The starting design was a 74-residue helical minibinder, and its target was a laminin IV type B domain-containing protein from Pseudomonadota. At the outset, the binder had no position on the target that could be modelled with confidence. Every structure and every effect on binding described here was computed, not measured.

The target: MKLLRVLRFGLCVSLWLGSAAALAQSSFTHSGYTIHYNAVPSVVLAPEVARSYGLTRSAQRAVLNIAVRTAGEAATARSVGANVHAVAINRAGQRQTLRMREVREQEAIYAIGELRIEDGELYRFEVDVVPEGESRTIEVRFSQQLFGQAQ

The starting binder: DEEEEEEEFQERYQEFLEEMFREFRQFMEAILELGEEDPEQFPEKFQQLQGFYSTRFEIKFEAFLRALRRFLDD

Folding the sequences together gives this model.
């Protein structure tokens, strides 16, 4: 009885998963953790999301979002807390150290930080992650062009 | 007992569906606003927005998969 219902439900979830897995994401796996990273201008966030992060939507600001999860199968992966340090560097070499803070949504744990942006500027992010209970730093480095202003 | 387990799982399934619908609605609204306000930079901003919401979605999906696994192991 349970098995048949679960198999039918599992098939529906699996079909949906197959289409979702085609979506590209920025992530880095090292030392048993997968670290998701992305930066977006705060002006493009839905108002409800910006409020939940305690952000003001602005064309001159962006949000760095870091999510740390245990590596492995999706069914066993879980969000973990981490100490996150992030610096954003523009083309001129100007550095901004981001004030990273933790946001929890049910089982999800994010580290978020704000930076000031100039429209169309390229930012190099240097992110150092120490997962809870670890002593070693996982280094994540990426670059992203950010556009805050509309025409 | 079996009935209780099914009820608990159905509740988790409904919570997951509601979260998914909310995430998709928020994403859709953001995309529409972006297309109206900033069509020239839409490709770059869309990619960034897609990455942001995809991360949130996968984390919630993984939590649901953990619930499903516990149900199957029962």
């Amino acid at each position: 009885m349970k098995l048949l219902r679960v198999l039918r439900f599992g098939l529906c979830v699996s079909l949906w998963l197959g289409s979702a897995a085609a979506l590209a994401q920025s992530s880095f796996t090292h030392s048993g953790y997968t670290i998701h990273y992305n930066a977006v201008p705060s002006v493009v966030l839905a108002p409800e999301v910006a409020r939940s992060y305690g952000l003001t939507r602005s064309a001159q600001r962006a949000v760095l979002n870091i999510a740390v999860r245990t590596a492995g199968e999706a069914a066993t992966a879980r969000s973990v807390g981490a100490n996150v340090h992030a610096v954003a560097i523009n083309r001129a070499g100007q550095r901004q150290t981001l004030r990273m803070r933790e946001v929890r949504e049910q089982e999800a744990i994010y580290a978020i930080g704000e930076l000031r942006i100039e429209d169309g500027e390229l930012y190099r992010f240097e992110v150092d992650v120490v997962p809870e209970g670890e002593s070693r730093t996982i280094e994540v480095r990426f670059s992203q062009q950010l556009f805050g202003q509309a025409q | 007992d079996e009935e209780e387990e099914e009820e608990e799982f159905q509740e988790r399934y409904q919570e997951f569906l509601e979260e998914m619908f909310r995430e998709f609605r928020q994403f859709m609204e953001a995309i529409l606003e972006l297309g109206e306000e900033d069509p020239e930079q839409f490709p770059e901003k869309f990619q960034q927005l897609q990455g942001f919401y995809s991360t949130r979605f996968e984390i919630k999906f993984e939590a649901f998969l953990r619930a499903l696994r516990r149900f199957l192991d029962d």

Each candidate carried one or two swaps in the binder and was compared with the parent sequence, meaning the best design up to that point.

With M20F+Y53M, predicted binding stayed about level. The swaps put an aromatic ring on the first helix and replaced one on the second with a flexible methionine. The binder remained without a reliable placement, so there were no contacts to interpret, and the parent sequence stood.

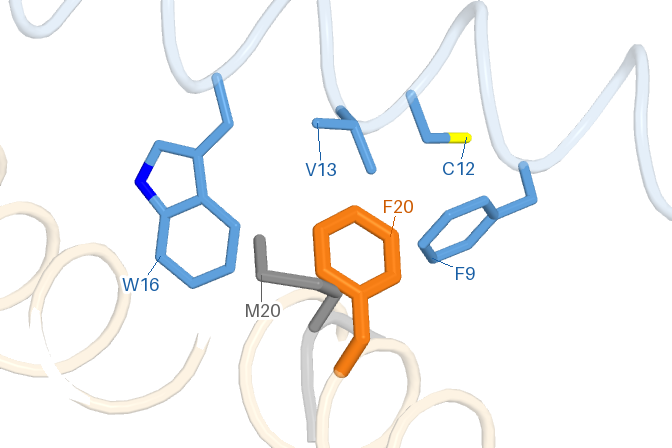
M20F near target F9, C12, V13 and W16, with the old side chain gray, the new one orange and the target's residues blue, as in every close-up. Dashes in these pictures mark polar contacts in a single prediction; the text counts only contacts that most of the models share.

When F57Q was made, the binder was expected to bind worse. A large hydrophobic side chain on the second helix became a polar amide, but with neither version convincingly docked, the loss could not be traced to a contact.

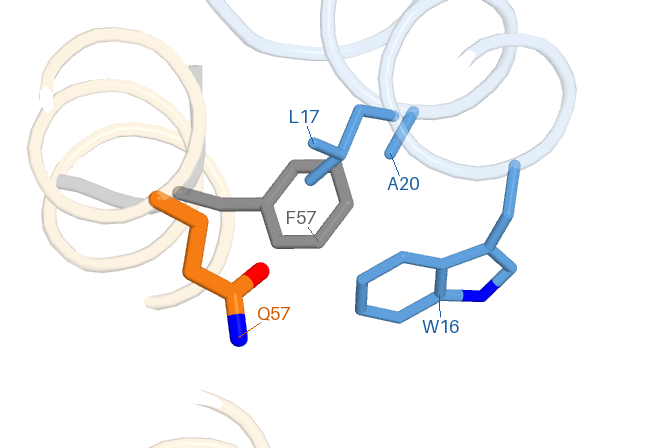
F57Q with target W16, L17 and A20.

The predicted effect of F21E+Y53M was an improvement, and the binder now settled into a definite position. Its E21 lay against target R5, a sensible neighbour for an acid, while M53 nestled against the hydrophobic target residues W16 and V49. Y53M had not helped alongside M20F, but neither of the present swaps was tested alone, so the credit belonged to the pair. This became the parent sequence.

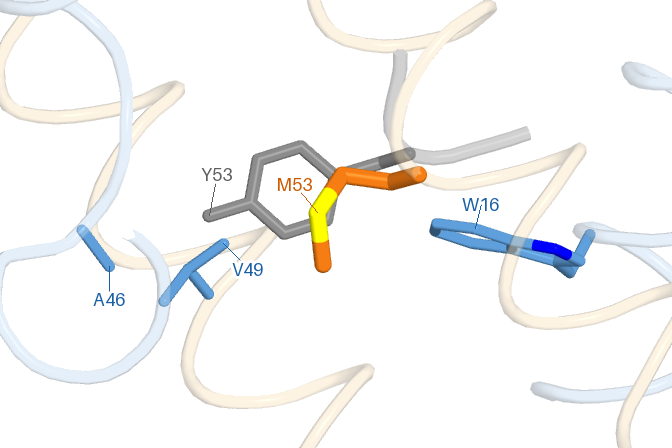
Y53M with target W16, A46 and V49.

The M20I variant came out neither stronger nor weaker in the prediction. Methionine had rested against target F9, whereas the shorter, branched isoleucine only grazed target F9 and V13. Close packing here seemed dispensable, and the swap was not kept.

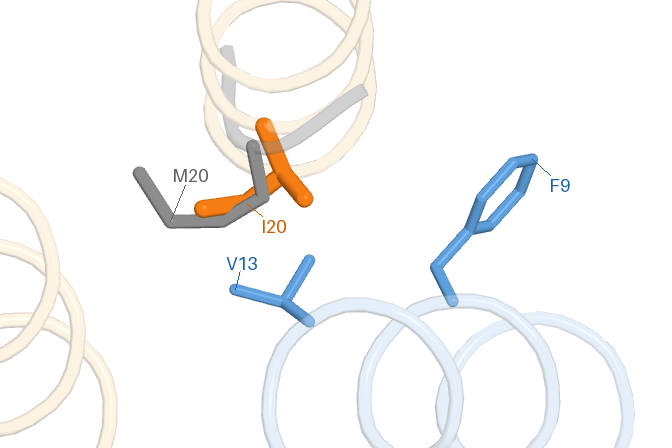
M20I with target F9 and V13.

With E21K+E62P, predicted binding fell, and the binder lost its defined position. E21 had sat beside target R5, and E62 had formed a salt bridge with target R69 while touching A74. Lysine could have been repelled by R5, and proline could have distorted the second helix. Either might explain the loss.

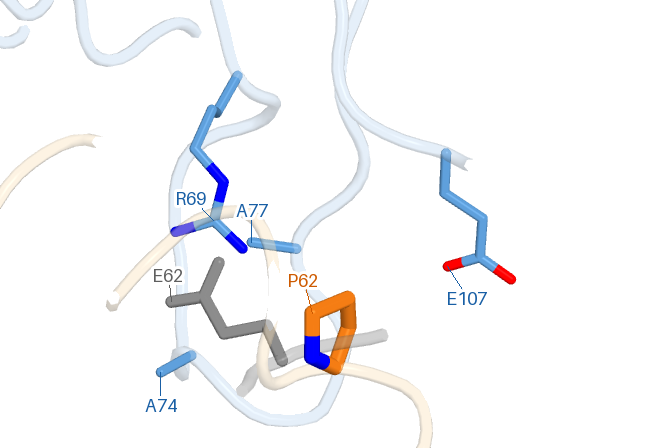
E62P with target R69, A74, A77 and E107.

When E58P was made, the binder was expected to bind far worse. The glutamate had only brushed target H36 and R69, yet the proline version could no longer be placed reliably. The backbone was the likelier cause, since proline lacks the amide hydrogen that a helix needs for its internal hydrogen bonds.

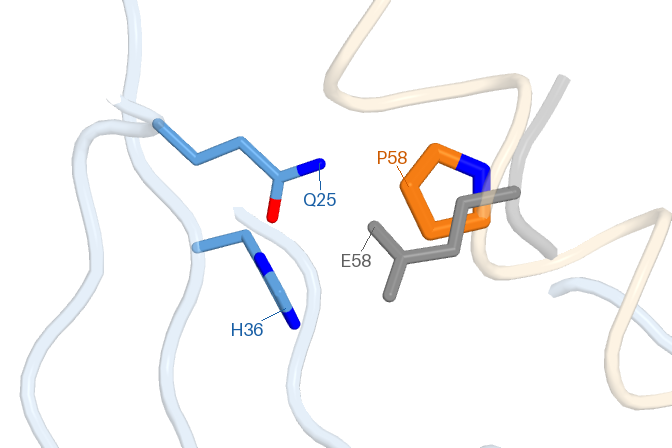
E58P with target Q25 and H36.

The computed effect of L17K+F24V was roughly neutral. L17 had leaned on target F9, and F24 on target C12 and W16, but neither replacement held a lasting contact. Binder M20, Q50 and M53 also lost packing against the same target helix. The contacts did not explain why so much could go at so little cost, and the parent sequence stayed.

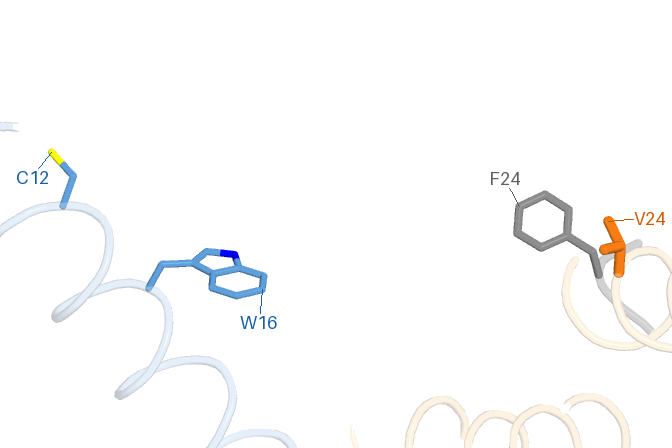
F24V with target C12 and W16.

The T55N variant was predicted to be a much weaker binder. Threonine had fitted against target H36 and hydrogen-bonded to N38, both on a strand, and with asparagine the docking became uncertain. Asparagine can also make hydrogen bonds, so the site probably depended on threonine's particular shape, with a hydroxyl and a methyl close to the backbone.

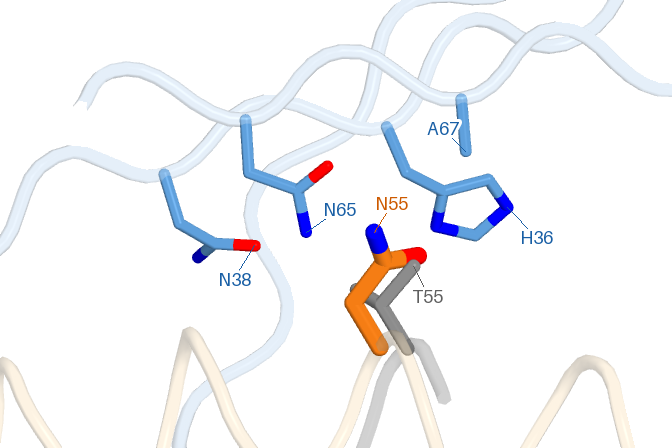
T55N with target H36, N38, N65 and A67.

With E62S, predicted binding rose sharply. The glutamate's salt bridge to target R69 and its packing against R69 and A74 gave way to hydrogen bonds from serine to R69 and the backbone of A74. Elsewhere, binder F24 lost touch with target C12. A small polar side chain may have let the helix sit more comfortably here, which would outweigh the lost charge pair. The swap entered the parent sequence.

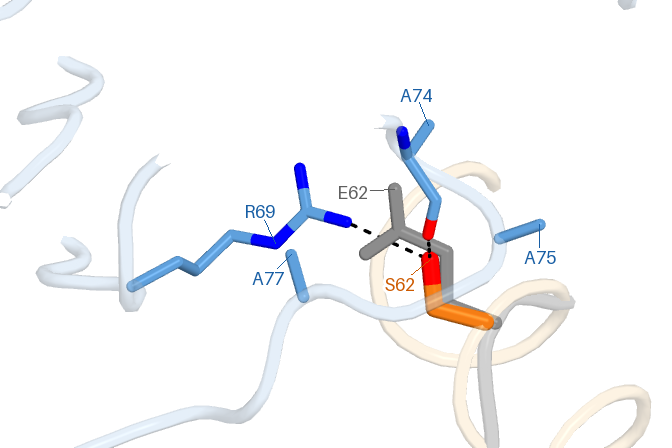
E62S with target R69, A74, A75 and A77.

When Q48I+S62P was made, the binder was expected to bind far worse, and its placement became unreliable. Q48 had lain against target V40 and Q144 and hydrogen-bonded to the backbone of Q145. Isoleucine's side chain cannot make that bond, while proline removed serine's hydroxyl and probably strained the helix. The two effects could not be separated.

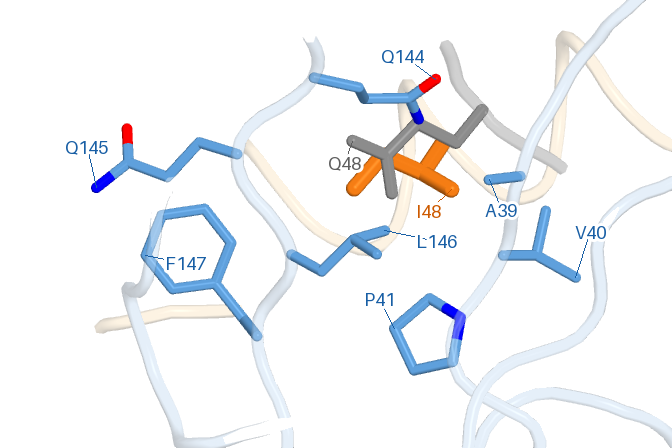
Q48I with target A39, V40, P41, Q144, Q145, L146 and F147.

The predicted effect of E40D+F57Q was a large reduction. Neither acid at position 40 had a persistent partner on the target. F57 had covered target V13 and W16, whereas glutamine reached only W16. Since F57Q had also fared worse alone, a polar group on this hydrophobic patch was the likely problem, though E40D may have contributed.

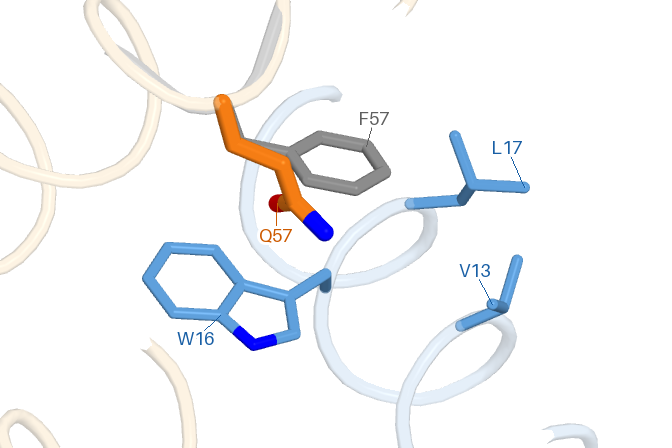
F57Q with target V13, W16 and L17.

The F16V+R66H variant was modelled as binding about as well as the parent sequence, and was not carried forward. Valine gave up F16's packing against target F9 and only skimmed Q106. Histidine kept R66's hydrogen bond to the backbone of target A77 and its contact with R78, and added T76. It shed both a salt bridge to target E107 and the positive charge crowding R78, changes that may have cancelled.

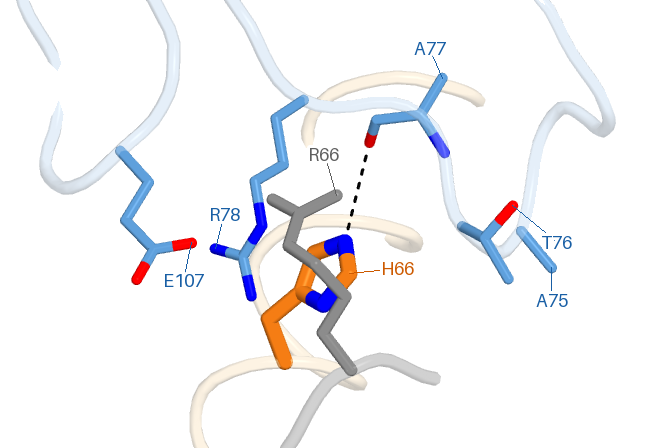
R66H with target A75, T76, A77, R78 and E107.

With E37Y+K60H, predicted binding dropped. E37 had hovered by the target's terminal A150 and Q151, and tyrosine made firmer contact with target V43 and Q149. Histidine lost K60's faint contact with target E105, and binder R56 slipped off target Y53. The added packing did not make up the difference, but neither swap could be singled out.

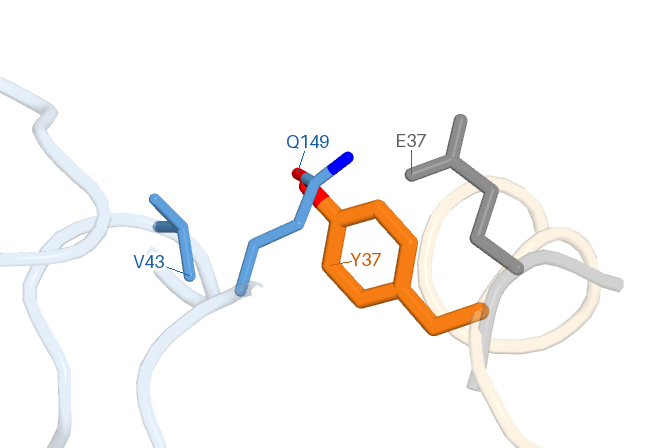
E37Y with target V43 and Q149.

When K45V was made, the binder was expected to bind better. Lysine had lain along target V44 and F147 and hydrogen-bonded to the backbone of F147 and Q149. Valine surrendered those bonds but kept the packing and added target P41, suggesting that a compact hydrophobic group suited this nonpolar cluster. On the first helix, binder E21 and R22 gained salt bridges to target R5 and E48, respectively. The parent sequence took on V45.

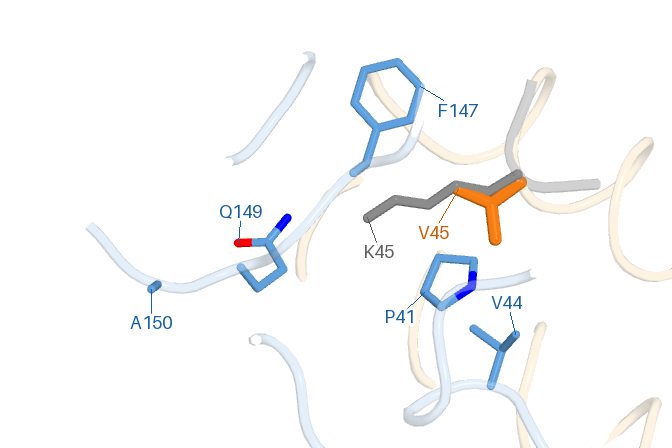
K45V with target P41, V44, F147, Q149 and A150.

The computed effect of K60F was a reduction. In this parent sequence, lysine formed a salt bridge with target E105, which the uncharged ring merely brushed. Binder Q48 and F52 also lost contacts with target Q144 and N38. Together with the earlier candidate containing K60H, this pointed to a preference for positive charge here.

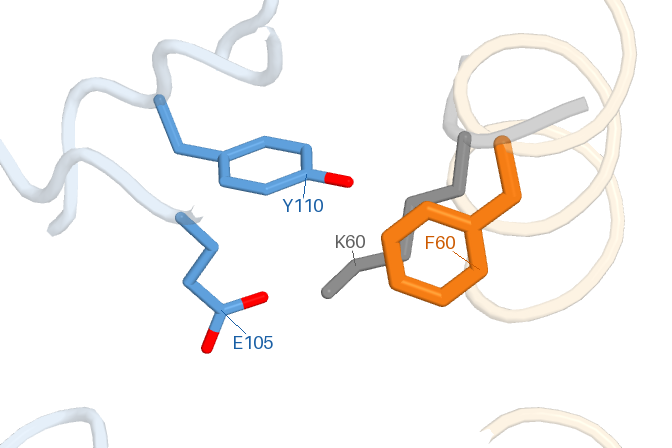
K60F with target E105 and Y110.

The F57M variant was predicted to be neither stronger nor weaker, so phenylalanine stayed. The ring had spanned target F9, V13 and L17, while methionine settled against W16 and L17. Given the poorer results with glutamine, hydrophobic character appeared to matter more than the ring itself.

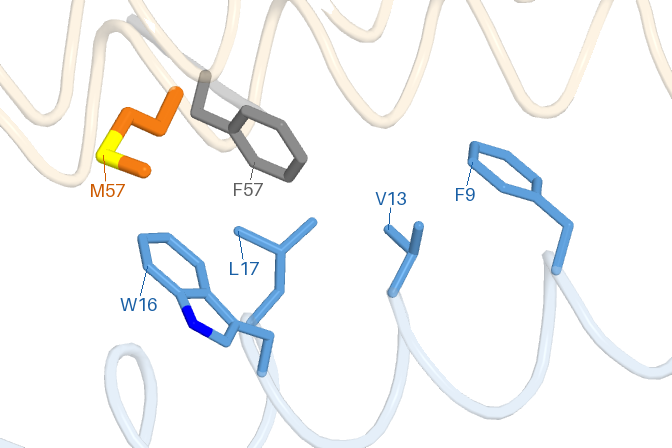
F57M with target F9, V13, W16 and L17.

With V45Y, predicted binding went down. Valine had touched target P41, V44 and F147, but tyrosine retained only F147, and binder E21 lost its salt bridge to target R5. The ring was probably too bulky to tuck into the cluster as valine did.

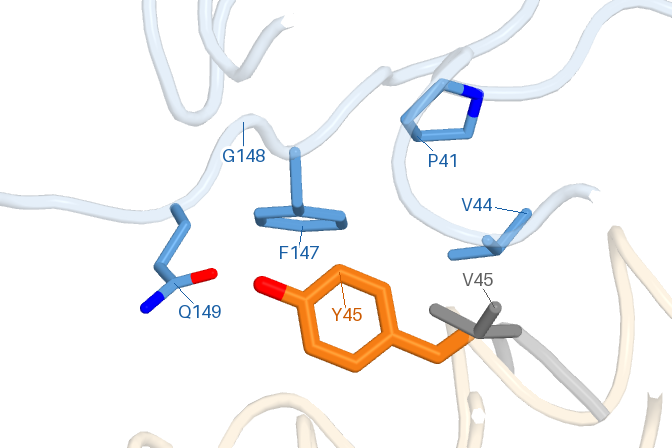
V45Y with target P41, V44, F147, G148 and Q149.

When F27M+R66M was made, the binder was expected to bind better. F27 had only glanced off target A46, whereas the more pliable M27 fitted against L45 and A46. M66 gave up arginine's salt bridge to target E107 and its hydrogen bond to the backbone of A77, and lay against R78 and E107 instead. Closer packing at 27 and the removal of a positive charge beside target R78 were both plausible reasons. The two swaps joined the parent sequence together.

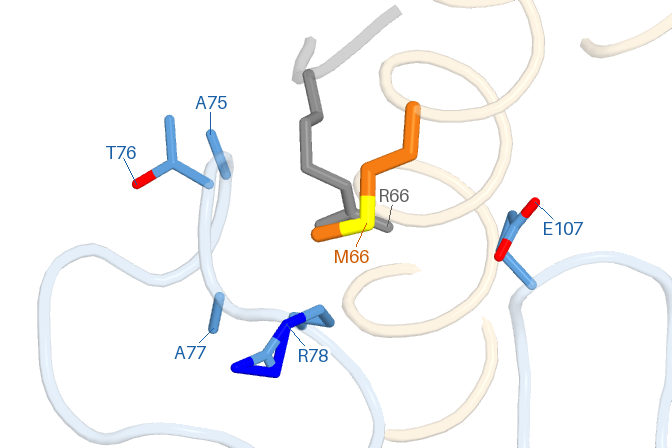
R66M with target A75, T76, A77, R78 and E107.

The predicted effect of E37L was a reduction. Glutamate had no stable target contact, and leucine only just reached target Q149, while binder L49 lost its packing against target V44. Those shifts did not clearly explain the result. As with tyrosine earlier, a more hydrophobic residue at this edge may simply have been a poor trade for a water-friendly charge.

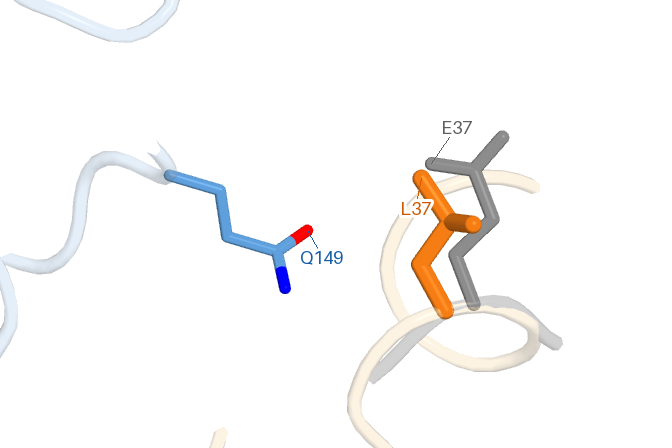
E37L with target Q149.

The best design overall carried F21E+F27M+K45V+Y53M+E62S+R66M. It was predicted to bind far better than the start, through a confidently modelled interface.

Its sequence: DEEEEEEEFQERYQEFLEEMEREFRQMMEAILELGEEDPEQFPEVFQQLQGFMSTRFEIKFSAFLMALRRFLDD

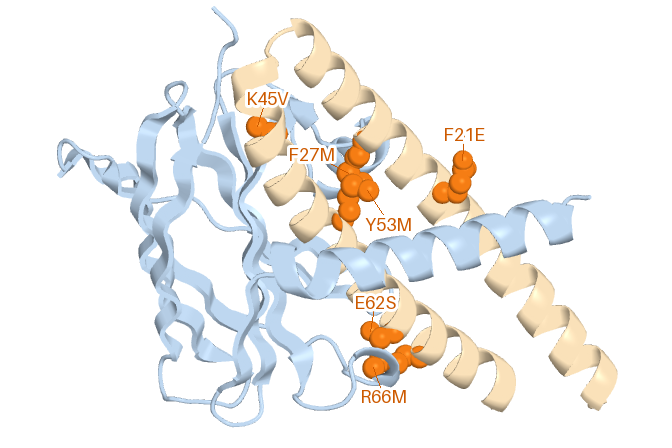
The whole final complex, with the target pale blue, the binder pale orange and side chains that differ from the start as orange spheres.

For this target, the predictions favored an interface carried mainly by the binder's second helix, with hydrophobic side chains matched to each patch. That meant compact valine at 45 against target P41 and F147, and phenylalanine or methionine at 57 against the target helix bearing V13 and L17. Binder F52, never swapped, sat centrally among target N38, V40, L45, V49, Y53 and N65. Methionines at 27, 53 and 66 met target L45 and A46, W16, and R78 and E107, respectively, though each arrived as half of a pair.

The favored polar residues were threonine at 55 for target H36 and N38, lysine at 60 for target E105, and small serine at 62 for target R69 and the nearby backbone. Binder Q48, bonded to the backbone of target Q145, also looked worth keeping, on less direct evidence. Positions 16, 17, 20 and 24 on the first helix appeared more forgiving.

The predictions argued against proline within the second helix, asparagine at 55, glutamine at 57, a bulky ring at 45, loss of the charge at 60 and extra hydrophobicity at 37. They did not reward every salt bridge or hydrogen bond: at 45 and 62, a smaller side chain did better despite giving up such interactions.